A hydrophobic patch with charged edges poses a particular problem for an antibody: it must cover the nonpolar surface without burying a charge that has no partner. The site studied here, on small nuclear ribonucleoprotein E, was such a patch, formed where a helix met neighbouring strands. All structures and binding effects described below were computed, and none was measured.

Target sequence: MTYKTENVRKFNLLPINVLFRCLVNKSRIQVWLRDNVNLRIEGTLLGFDEHFNLVLDDAERVEKHKARKMLGRTFVKGESLILVRSIDGASVA

Starting antibody Fv: VH: EVQLVESGGGLVQPGGSLRLSCAASGFTSSLDGYHWVRQAPGKGLEWVASIYPYFDYTSYADSVKGRFTISADTSKNTAYLQMNSLRAEDTAVYYCARDKLYPIGKGVYSFLPYLAYWGQGTLVTVSS VL: DIQMTQSPSSLSASVGDRVTITCRASQSIGYNLAWYQQKPGKAPKLLIYSANNLLSGVPSRFSGSRSGTDFTLTISSLQPEDFATYYCQQADLKTPTFGQGTKVEIK

This is the structural model for those sequences.
Amino acid sequence: MTYKTENVRKFNLLPINVLFRCLVNKSRIQVWLRDNVNLRIEGTLLGFDEHFNLVLDDAERVEKHKARKMLGRTFVKGESLILVRSIDGASVA
Amino acid sequence: EVQLVESGGGLVQPGGSLRLSCAASGFTSSLDGYHWVRQAPGKGLEWVASIYPYFDYTSYADSVKGRFTISADTSKNTAYLQMNSLRAEDTAVYYCARDKLYPIGKGVYSFLPYLAYWGQGTLVTVSS
Amino acid sequence: DIQMTQSPSSLSASVGDRVTITCRASQSIGYNLAWYQQKPGKAPKLLIYSANNLLSGVPSRFSGSRSGTDFTLTISSLQPEDFATYYCQQADLKTPTFGQGTKVEIK
Repeated sequence: MTYKTENVRKFNLLPINVLFRCLVNKSRIQVWLRDNVNLRIEGTLLGFDEHFNLVLDDAERVEKHKARKMLGRTFVKGESLILVRSIDGASVA
Repeated sequence: EVQLVESGGGLVQPGGSLRLSCAASGFTSSLDGYHWVRQAPGKGLEWVASIYPYFDYTSYADSVKGRFTISADTSKNTAYLQMNSLRAEDTAVYYCARDKLYPIGKGVYSFLPYLAYWGQGTLVTVSS
Repeated sequence: DIQMTQSPSSLSASVGDRVTITCRASQSIGYNLAWYQQKPGKAPKLLIYSANNLLSGVPSRFSGSRSGTDFTLTISSLQPEDFATYYCQQADLKTPTFGQGTKVEIK
């Protein structure tokens, strides 16, 4: 189960079937980035692959002590992720 | 050379049950969904149910919730539709379809149900 | 649920005519729309995905477009083999739905 092992090593908090439900429900998600712990990207999940590469829509760059920046449609590399979570209050299960 | 073959259609009385099968061959991806779409005689297409076995996800049209159950046996590359409490309005040709994953940039998939592959259909007739 | 209102319900046209079929979504669906062709006695055939992406092997006389929640299938020069019923489908993962169809008859 190579894919599941790599997800654990990347500290992803969501199993892939739960991420699929975020896609189905058009959940707004927040991602935390390995290279900058003060940087968050928030957006609506449009798609993903087996390596947790993500495409987000209506994405926003969120940094501590800075105004939010609109990014639009944004690709996030799976290898850059520390954490992915739902932020719209919907259950991710 | 992908192929979908439906079976299990037939004549049944109201309140009866039928189980449809959709045997798939030639498909290489486990991520694709199976979909049942029906068409009443002389009428349009109506989506019935979907299953994405890899993601453990199912969904149903309101008209069939509680009466129909979609399932899959991935070891046999086969999807099923268990139809209970059948009504006259369930009379239709039932098609099995599968989606094809289209990239939305940099190889990432949208998983939208674009039904690229269809079987020949199997007729279900619900009549007194 | 997202309702797809398709028009016209039927039309007659001559070979060579430009044919336009429209679908309106009851709410925003972005570009998440497909067009299908169905000939009598046969299963539907996917022509266009994501509103305007033509499948390989589909003739270039077919095209799709979007303006807000209005979607259009155009056949630029109708051919005898284009006699069929055409359906739009919004591609929501939870509850995909079809329009009621447009029958194209060739004079």

Antibody residues are marked HC (heavy chain) or LC (light chain) and numbered sequentially along each chain; unmarked residues belong to the target. The helix presented Ile16, Phe20, Leu23 and Val24, and the strands Leu46, Phe48, Val55 and Phe75, with Arg21, Lys26, Asp49 and Glu50 nearby. Each round mutated the reference, meaning the best design so far, and was compared with it.

## Round 1: HC Phe55

HC Phe55→Leu replaced a CDR-H2 ring that lay against Ile16, Asn17, Phe20 and Phe48, at a position that also made a backbone hydrogen bond with Arg21. Predicted affinity fell sharply. Leucine kept only Ile16 and Phe20, the antibody shifted, and HC Tyr109 lost its main-chain hydrogen bond with Phe48. The smaller side chain probably could not span helix and strand as the ring had.

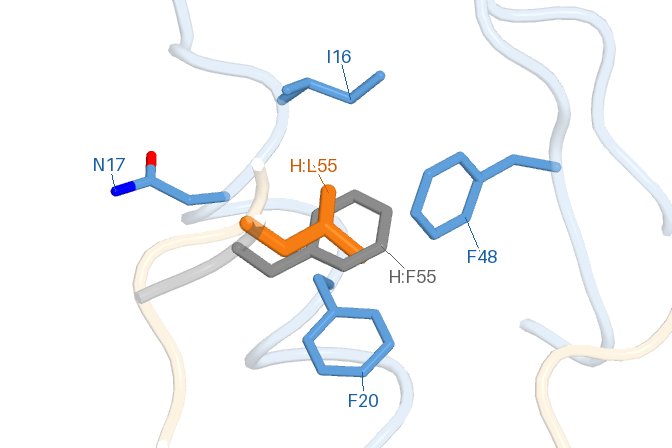
HC Phe55→Leu beside Ile16, Asn17, Phe20 and Phe48, with the old side chain gray, the new one orange and target residues blue. The close-ups each come from a single predicted structure, whose polar contacts are dashed; the text goes by what most predictions agree on, which may be fewer bonds.

## Round 2: HC Val108

HC Val108→Ala trimmed a CDR-H3 residue nestled among Gly47, Phe48, Asn53, Val55 and Phe75. Predicted affinity was essentially unchanged, and valine stayed. Alanine touched only Phe48, so the lost packing apparently contributed less than its extent suggested.

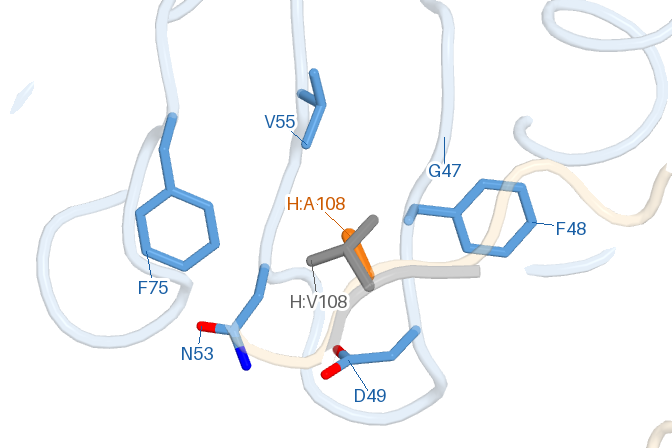
HC Val108→Ala with Gly47, Phe48, Asp49, Asn53, Val55 and Phe75.

## Round 3: HC Pro103 and Lys106

HC Pro103→Asp/HC Lys106→Asp put two carboxylates into CDR-H3. The proline had no consistent target contact, while the lysine rested on Phe75. The pair was expected to reduce affinity greatly, and no reliable binding arrangement emerged. Aspartate lacks lysine's long aliphatic stem and is costly to strip of water, which may have mattered, though the two mutations could not be judged separately.

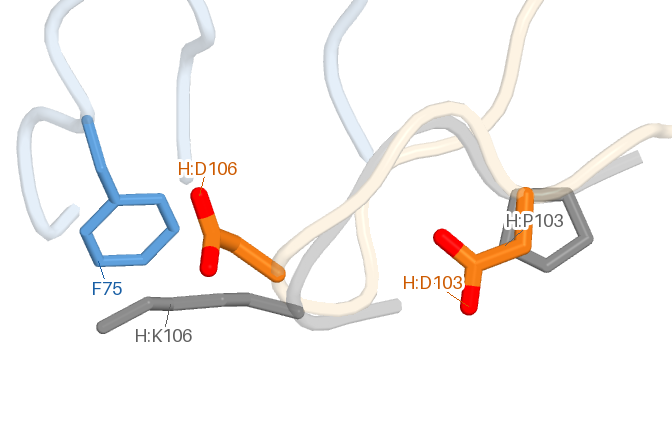
HC Pro103→Asp/HC Lys106→Asp with Phe75.

## Round 4: HC Tyr57

HC Tyr57→Val substituted a short, branched side chain for a CDR-H2 ring covering Phe20 and Val24. Predicted affinity dropped steeply, and the antibody could no longer be placed with confidence. Valine presumably lacked the reach and flat surface to cover this face of the helix.

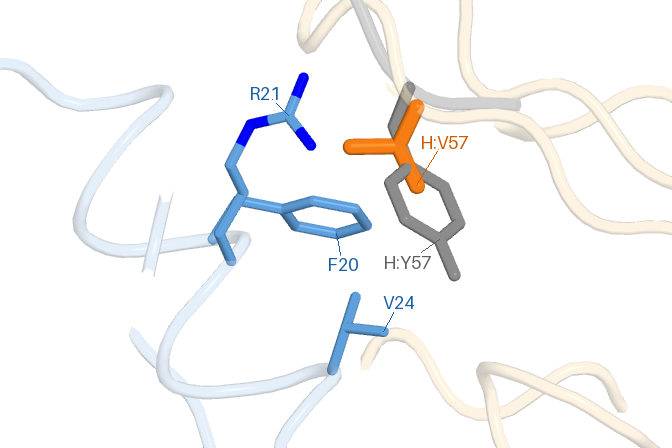
HC Tyr57→Val with Phe20, Arg21 and Val24.

## Round 5: HC Leu31

HC Leu31→Met altered a CDR-H1 residue that only grazed Glu50. Predicted affinity rose, and this design became the reference. Methionine also just brushed Glu50, so the contacts did not explain the gain. Its flexible, unbranched chain may have fitted the edge of the site more easily.

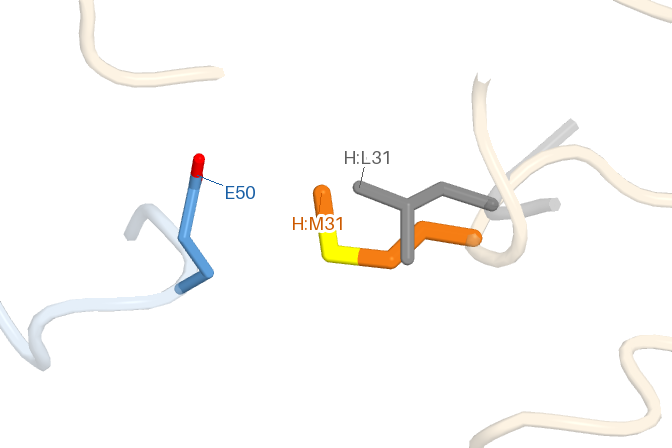
HC Leu31→Met with Glu50.

## Round 6: HC Phe55 and Phe111

HC Phe55→Asn/HC Phe111→Tyr added polarity to two positions that both met Phe20 and Phe48. The first also reached Ile16 and Arg21, and the second, in CDR-H3, Leu23. A large fall in predicted affinity followed. The antibody bound differently in the model: HC Asn55 skimmed Leu46, while HC Tyr111 lay against Val55, Arg73, Thr74 and Phe75 and formed a main-chain hydrogen bond with Arg73. Polar groups probably suited the original nonpolar cluster poorly.

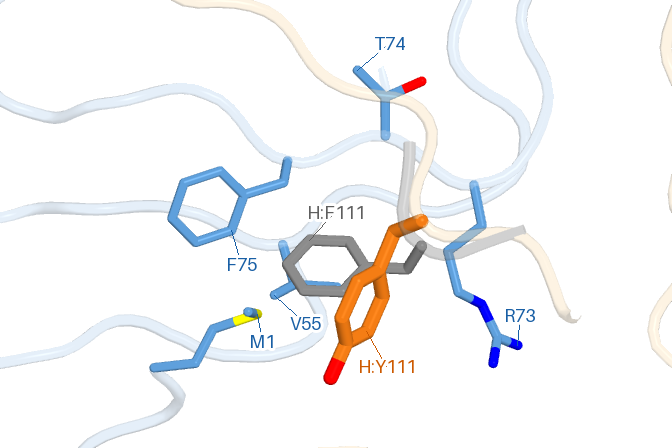
HC Phe111→Tyr with Met1, Val55, Arg73, Thr74 and Phe75, the old antibody superimposed on the new pose.

## Round 7: HC Tyr57

HC Tyr57→Leu placed a larger aliphatic group than valine where the ring now touched Phe20, Arg21 and Val24. This was expected to reduce affinity severely, and it yielded no dependable pose. Hydrophobicity alone seemed insufficient, pointing to a need for the ring's size or shape.

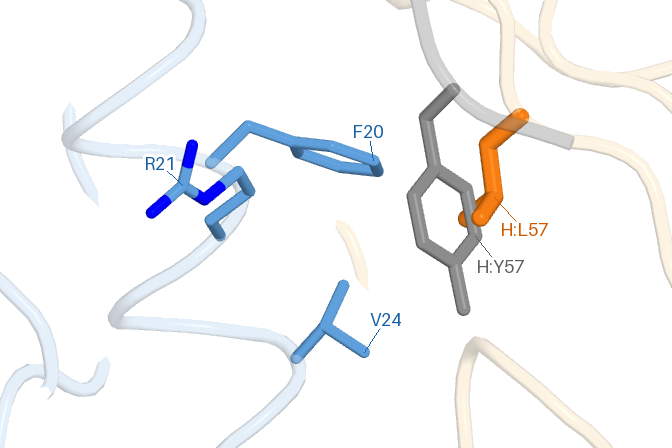
HC Tyr57→Leu with Phe20, Arg21 and Val24.

## Round 8: HC Pro103 and LC Pro96

HC Pro103→Ser/LC Pro96→Val removed prolines from CDR-H3 and CDR-L3, neither in regular contact with the target. The combination was expected to enhance affinity, and both mutations joined HC Met31 in the reference. The new residues made no lasting target contacts either. Releasing proline's backbone constraint might have let the loops settle better, but neither mutation could be credited alone.

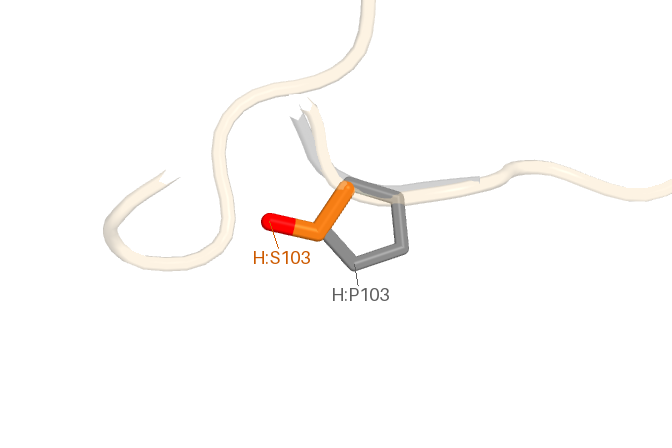
HC Pro103→Ser, with no target residue near enough to be drawn.

## Round 9: LC Leu93

LC Leu93→Phe enlarged a CDR-L3 side chain seated against Phe20, Leu23 and Val24. Predicted affinity fell. Phenylalanine kept the same neighbours, so no lost contact accounted for the result; a rigid ring may simply have fitted this space less well than leucine.

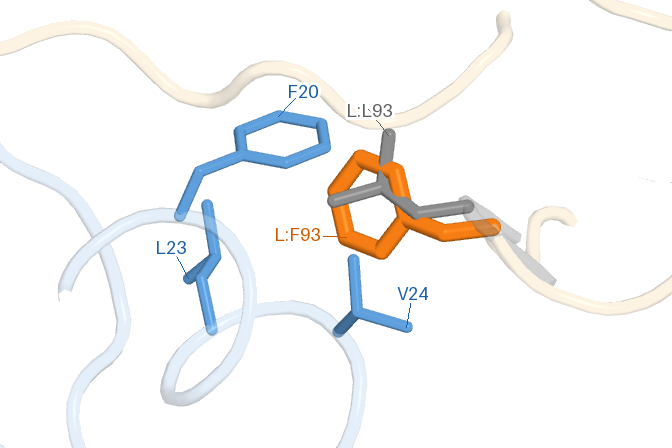
LC Leu93→Phe with Phe20, Leu23 and Val24.

## Round 10: HC Tyr54 and LC Asp92

HC Tyr54→Val/LC Asp92→Tyr changed a CDR-H2 ring lying on Ile16 and a CDR-L3 carboxylate paired with Lys26. Together they lowered predicted affinity substantially. The valine made only glancing contact with Asn17, the new tyrosine traded the salt bridge for packing and a backbone hydrogen bond with Lys26, and LC Leu93 left Leu23. Disruption at either end of the helix could have been responsible.

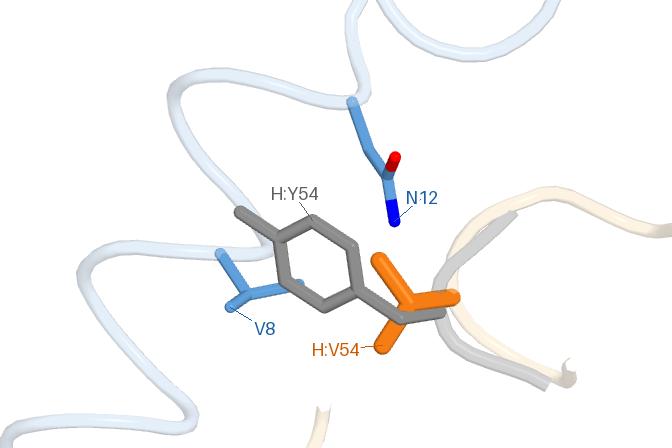
HC Tyr54→Val with Val8 and Asn12, the old antibody superimposed on the new pose.

## Round 11: HC Met31

HC Met31→Asp introduced a negative charge where methionine, in the current reference, rested against Glu50. Predicted affinity fell a long way. Aspartate had no persistent target contact, and the backbone hydrogen bond between HC Phe55 and Arg21 disappeared. Repulsion from Glu50 was a plausible cause, as was the loss of the nonpolar bulk that both leucine and methionine supplied.

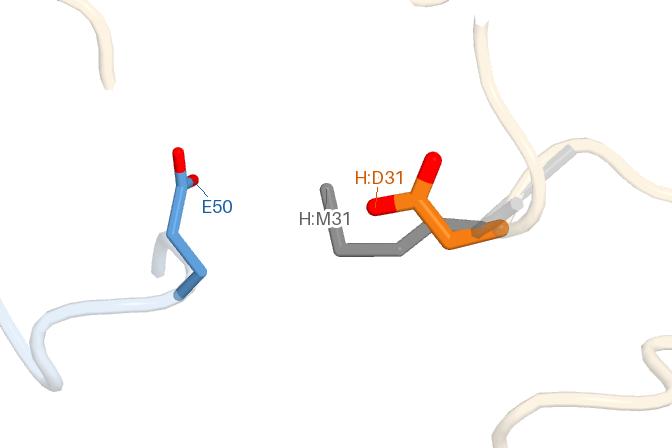
HC Met31→Asp with Glu50.

## Round 12: HC Tyr57 and Tyr109

HC Tyr57→Leu/HC Tyr109→Trp combined removal of the ring over Phe20 and Val24 with enlargement of a CDR-H3 residue that touched Asp49 and bonded to Phe48 through the main chain. The expected effect was a large reduction in affinity. Tryptophan preserved both interactions, whereas leucine reached only Phe20. Given round 7, leucine was the likelier cause.

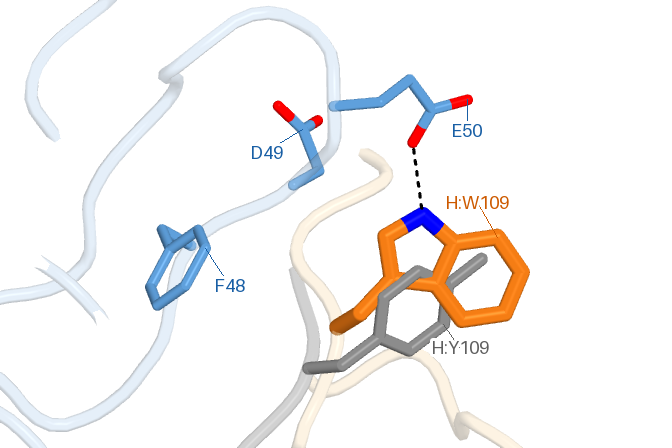
HC Tyr109→Trp with Phe48, Asp49 and Glu50.

## Round 13: HC Val108 and Ser110

HC Val108→Arg/HC Ser110→Pro replaced the valine lying across the strands and a CDR-H3 serine in light contact with Leu23, Leu46 and Gly47. Predicted affinity declined drastically. Arginine found no stable partner, proline leaned on Leu46, and the antibody moved. HC Ile104 exchanged Leu46 for Phe48, HC Lys106 left Phe75, and HC Tyr109 lost its bond with Phe48. A bulky charge, a stiffened backbone or both probably displaced the loop.

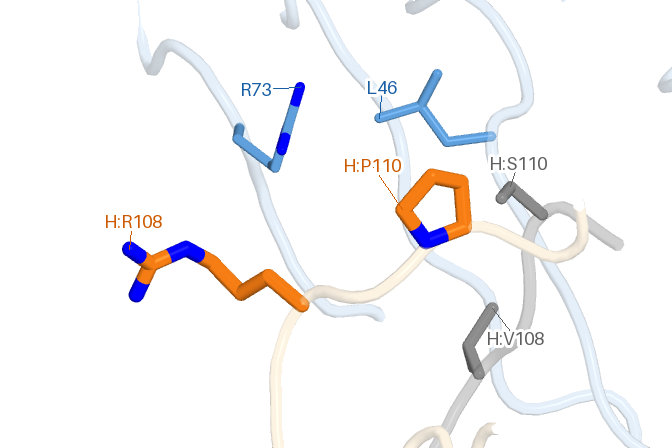
HC Val108→Arg/HC Ser110→Pro with Leu46 and Arg73, the old antibody superimposed on the new pose.

## Round 14: HC Ile104

HC Ile104→Leu moved the branch point of a CDR-H3 side chain resting on Leu46 and Val55. The isomer was expected to reduce affinity. Its partners were unchanged, leaving the cause uncertain, although isoleucine's β-branch may have better supported the loop's shape.

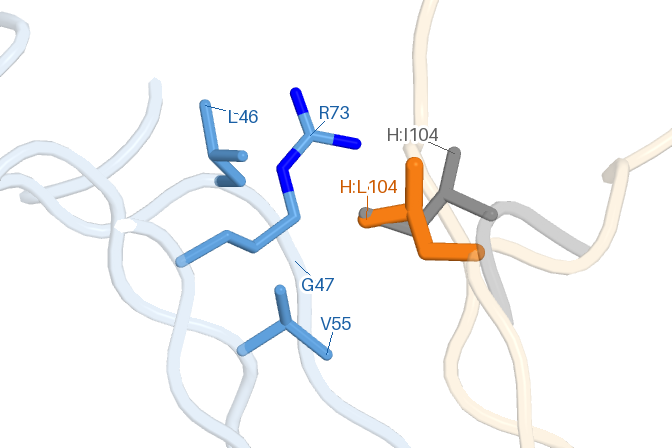
HC Ile104→Leu with Leu46, Gly47, Val55 and Arg73.

## Round 15: HC Gly107 and Phe111

HC Gly107→Asn/HC Phe111→Leu altered a CDR-H3 glycine that skirted Asp49 and the ring set among Phe20, Leu23 and Phe48. Predicted affinity was much lower. Both replacements kept those neighbours, but the main-chain bond from HC Tyr109 to Phe48 was lost. Less backbone freedom or less filling of the hydrophobic cluster could each have unsettled the loop.

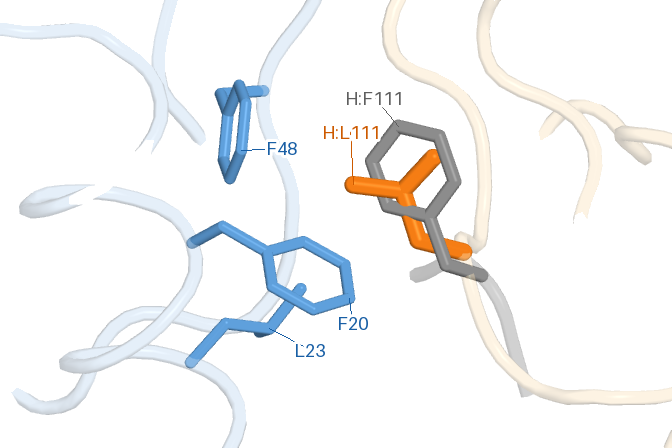
HC Phe111→Leu with Phe20, Leu23 and Phe48.

## Round 16: HC Ser110

HC Ser110→Gly removed the small side chain bordering Leu23, Leu46 and Gly47. Predicted affinity held about level, and the reference kept serine. Glycine only grazed Leu46, while HC Ile104 gained contact with Gly47 and HC Tyr109 packed against and hydrogen-bonded to Glu50. The serine hydroxyl appeared dispensable, and the added contacts brought no net advantage.

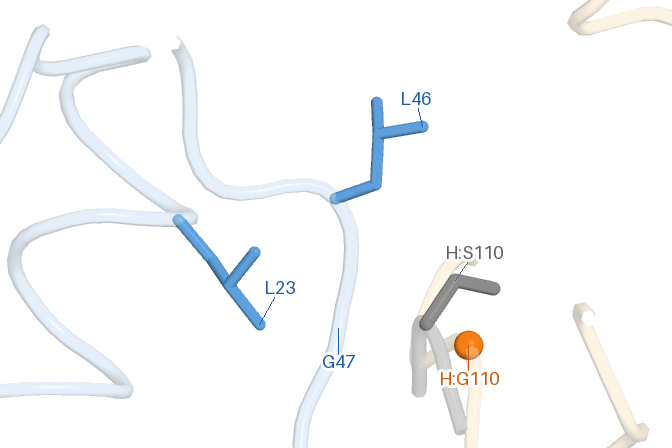
HC Ser110→Gly with Leu23, Leu46 and Gly47.

## Round 17: HC Asp56 and Tyr57

HC Asp56→Asn/HC Tyr57→Phe neutralized a CDR-H2 residue that made a backbone hydrogen bond with Arg21, and took the hydroxyl off the ring covering Phe20 and Val24. Predicted affinity fell, though less than with the aliphatic replacements of HC Tyr57. The hydrogen bond survived, and phenylalanine met Phe20, Arg21 and Val24. The ring seemed to preserve the packing, so the cost may have come from the missing hydroxyl or the lost charge near Arg21.

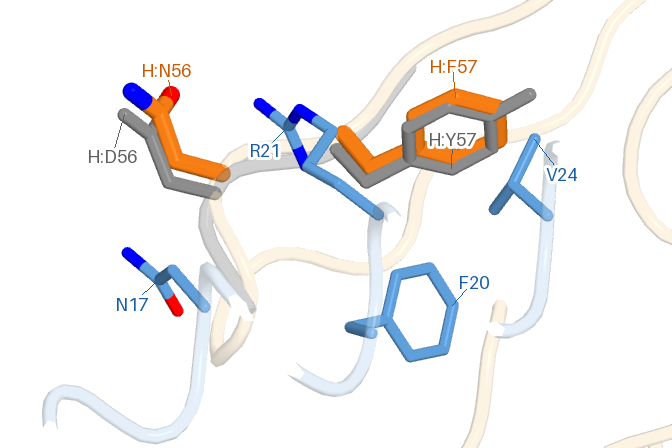
HC Asp56→Asn/HC Tyr57→Phe with Asn17, Phe20, Arg21 and Val24.

## Round 18: HC Ser110 and LC Leu93

HC Ser110→Arg/LC Leu93→Gln put long polar side chains in place of the serine near Leu23, Leu46 and Gly47 and the leucine on Phe20, Leu23 and Val24. This pair was expected to reduce affinity. Arginine lay against Leu46, while glutamine retained only Val24. Poorer coverage of the helix was a likely reason, though arginine's share was unknown.

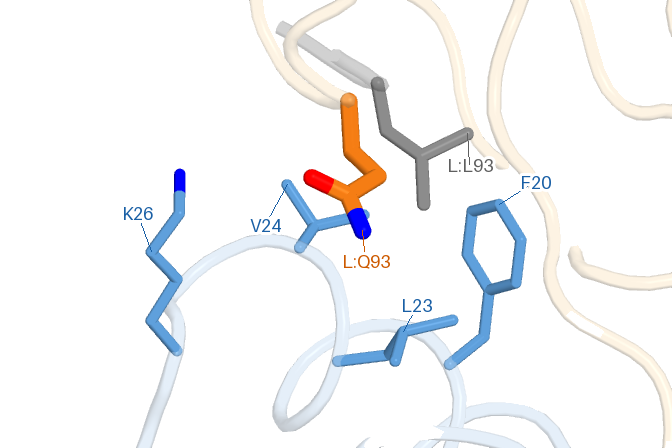
LC Leu93→Gln with Phe20, Leu23, Val24 and Lys26.

## What the site favored

The best design was the reference from round 8, carrying HC Leu31→Met/HC Pro103→Ser/LC Pro96→Val. Its predicted affinity exceeded that of the starting antibody, and its interface was modelled with confidence.

Final antibody Fv: VH: EVQLVESGGGLVQPGGSLRLSCAASGFTSSMDGYHWVRQAPGKGLEWVASIYPYFDYTSYADSVKGRFTISADTSKNTAYLQMNSLRAEDTAVYYCARDKLYSIGKGVYSFLPYLAYWGQGTLVTVSS VL: DIQMTQSPSSLSASVGDRVTITCRASQSIGYNLAWYQQKPGKAPKLLIYSANNLLSGVPSRFSGSRSGTDFTLTISSLQPEDFATYYCQQADLKTVTFGQGTKVEIK

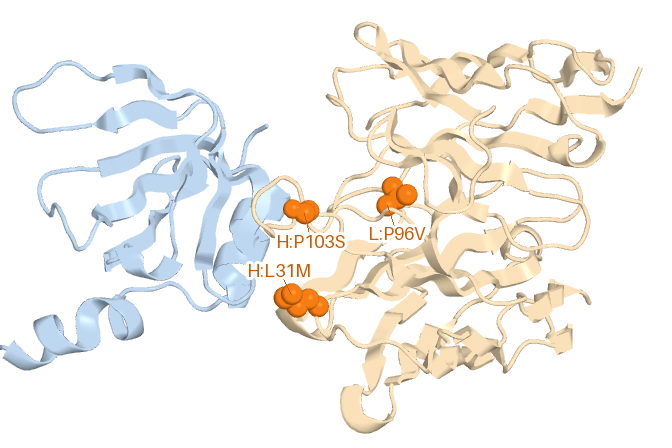
The final complex, with the target pale blue, the antibody pale orange and side chains that differ from the start as orange spheres.

The predictions favored an aromatic cover over Phe20 and its neighbours, most clearly from HC Phe55 and HC Tyr57, with HC Phe111 supported only by paired mutations. They preferred leucine at LC 93 on the helix and isoleucine at HC 104 on the strands. The main-chain bond between HC Tyr109 and Phe48 was lost in several poorly scoring designs and appeared worth preserving. So did HC Tyr54 on Ile16 and the salt bridge from LC Asp92 to Lys26, although these were only changed together.

Small side chains sufficed at HC 108 and HC 110. The predicted gains came from the margins: methionine beside Glu50, and the joint replacement of two prolines outside the contact surface. The predictions argued against shrinking the rings on the helix, placing an acid next to Glu50, or bringing polar and charged groups onto the hydrophobic patch.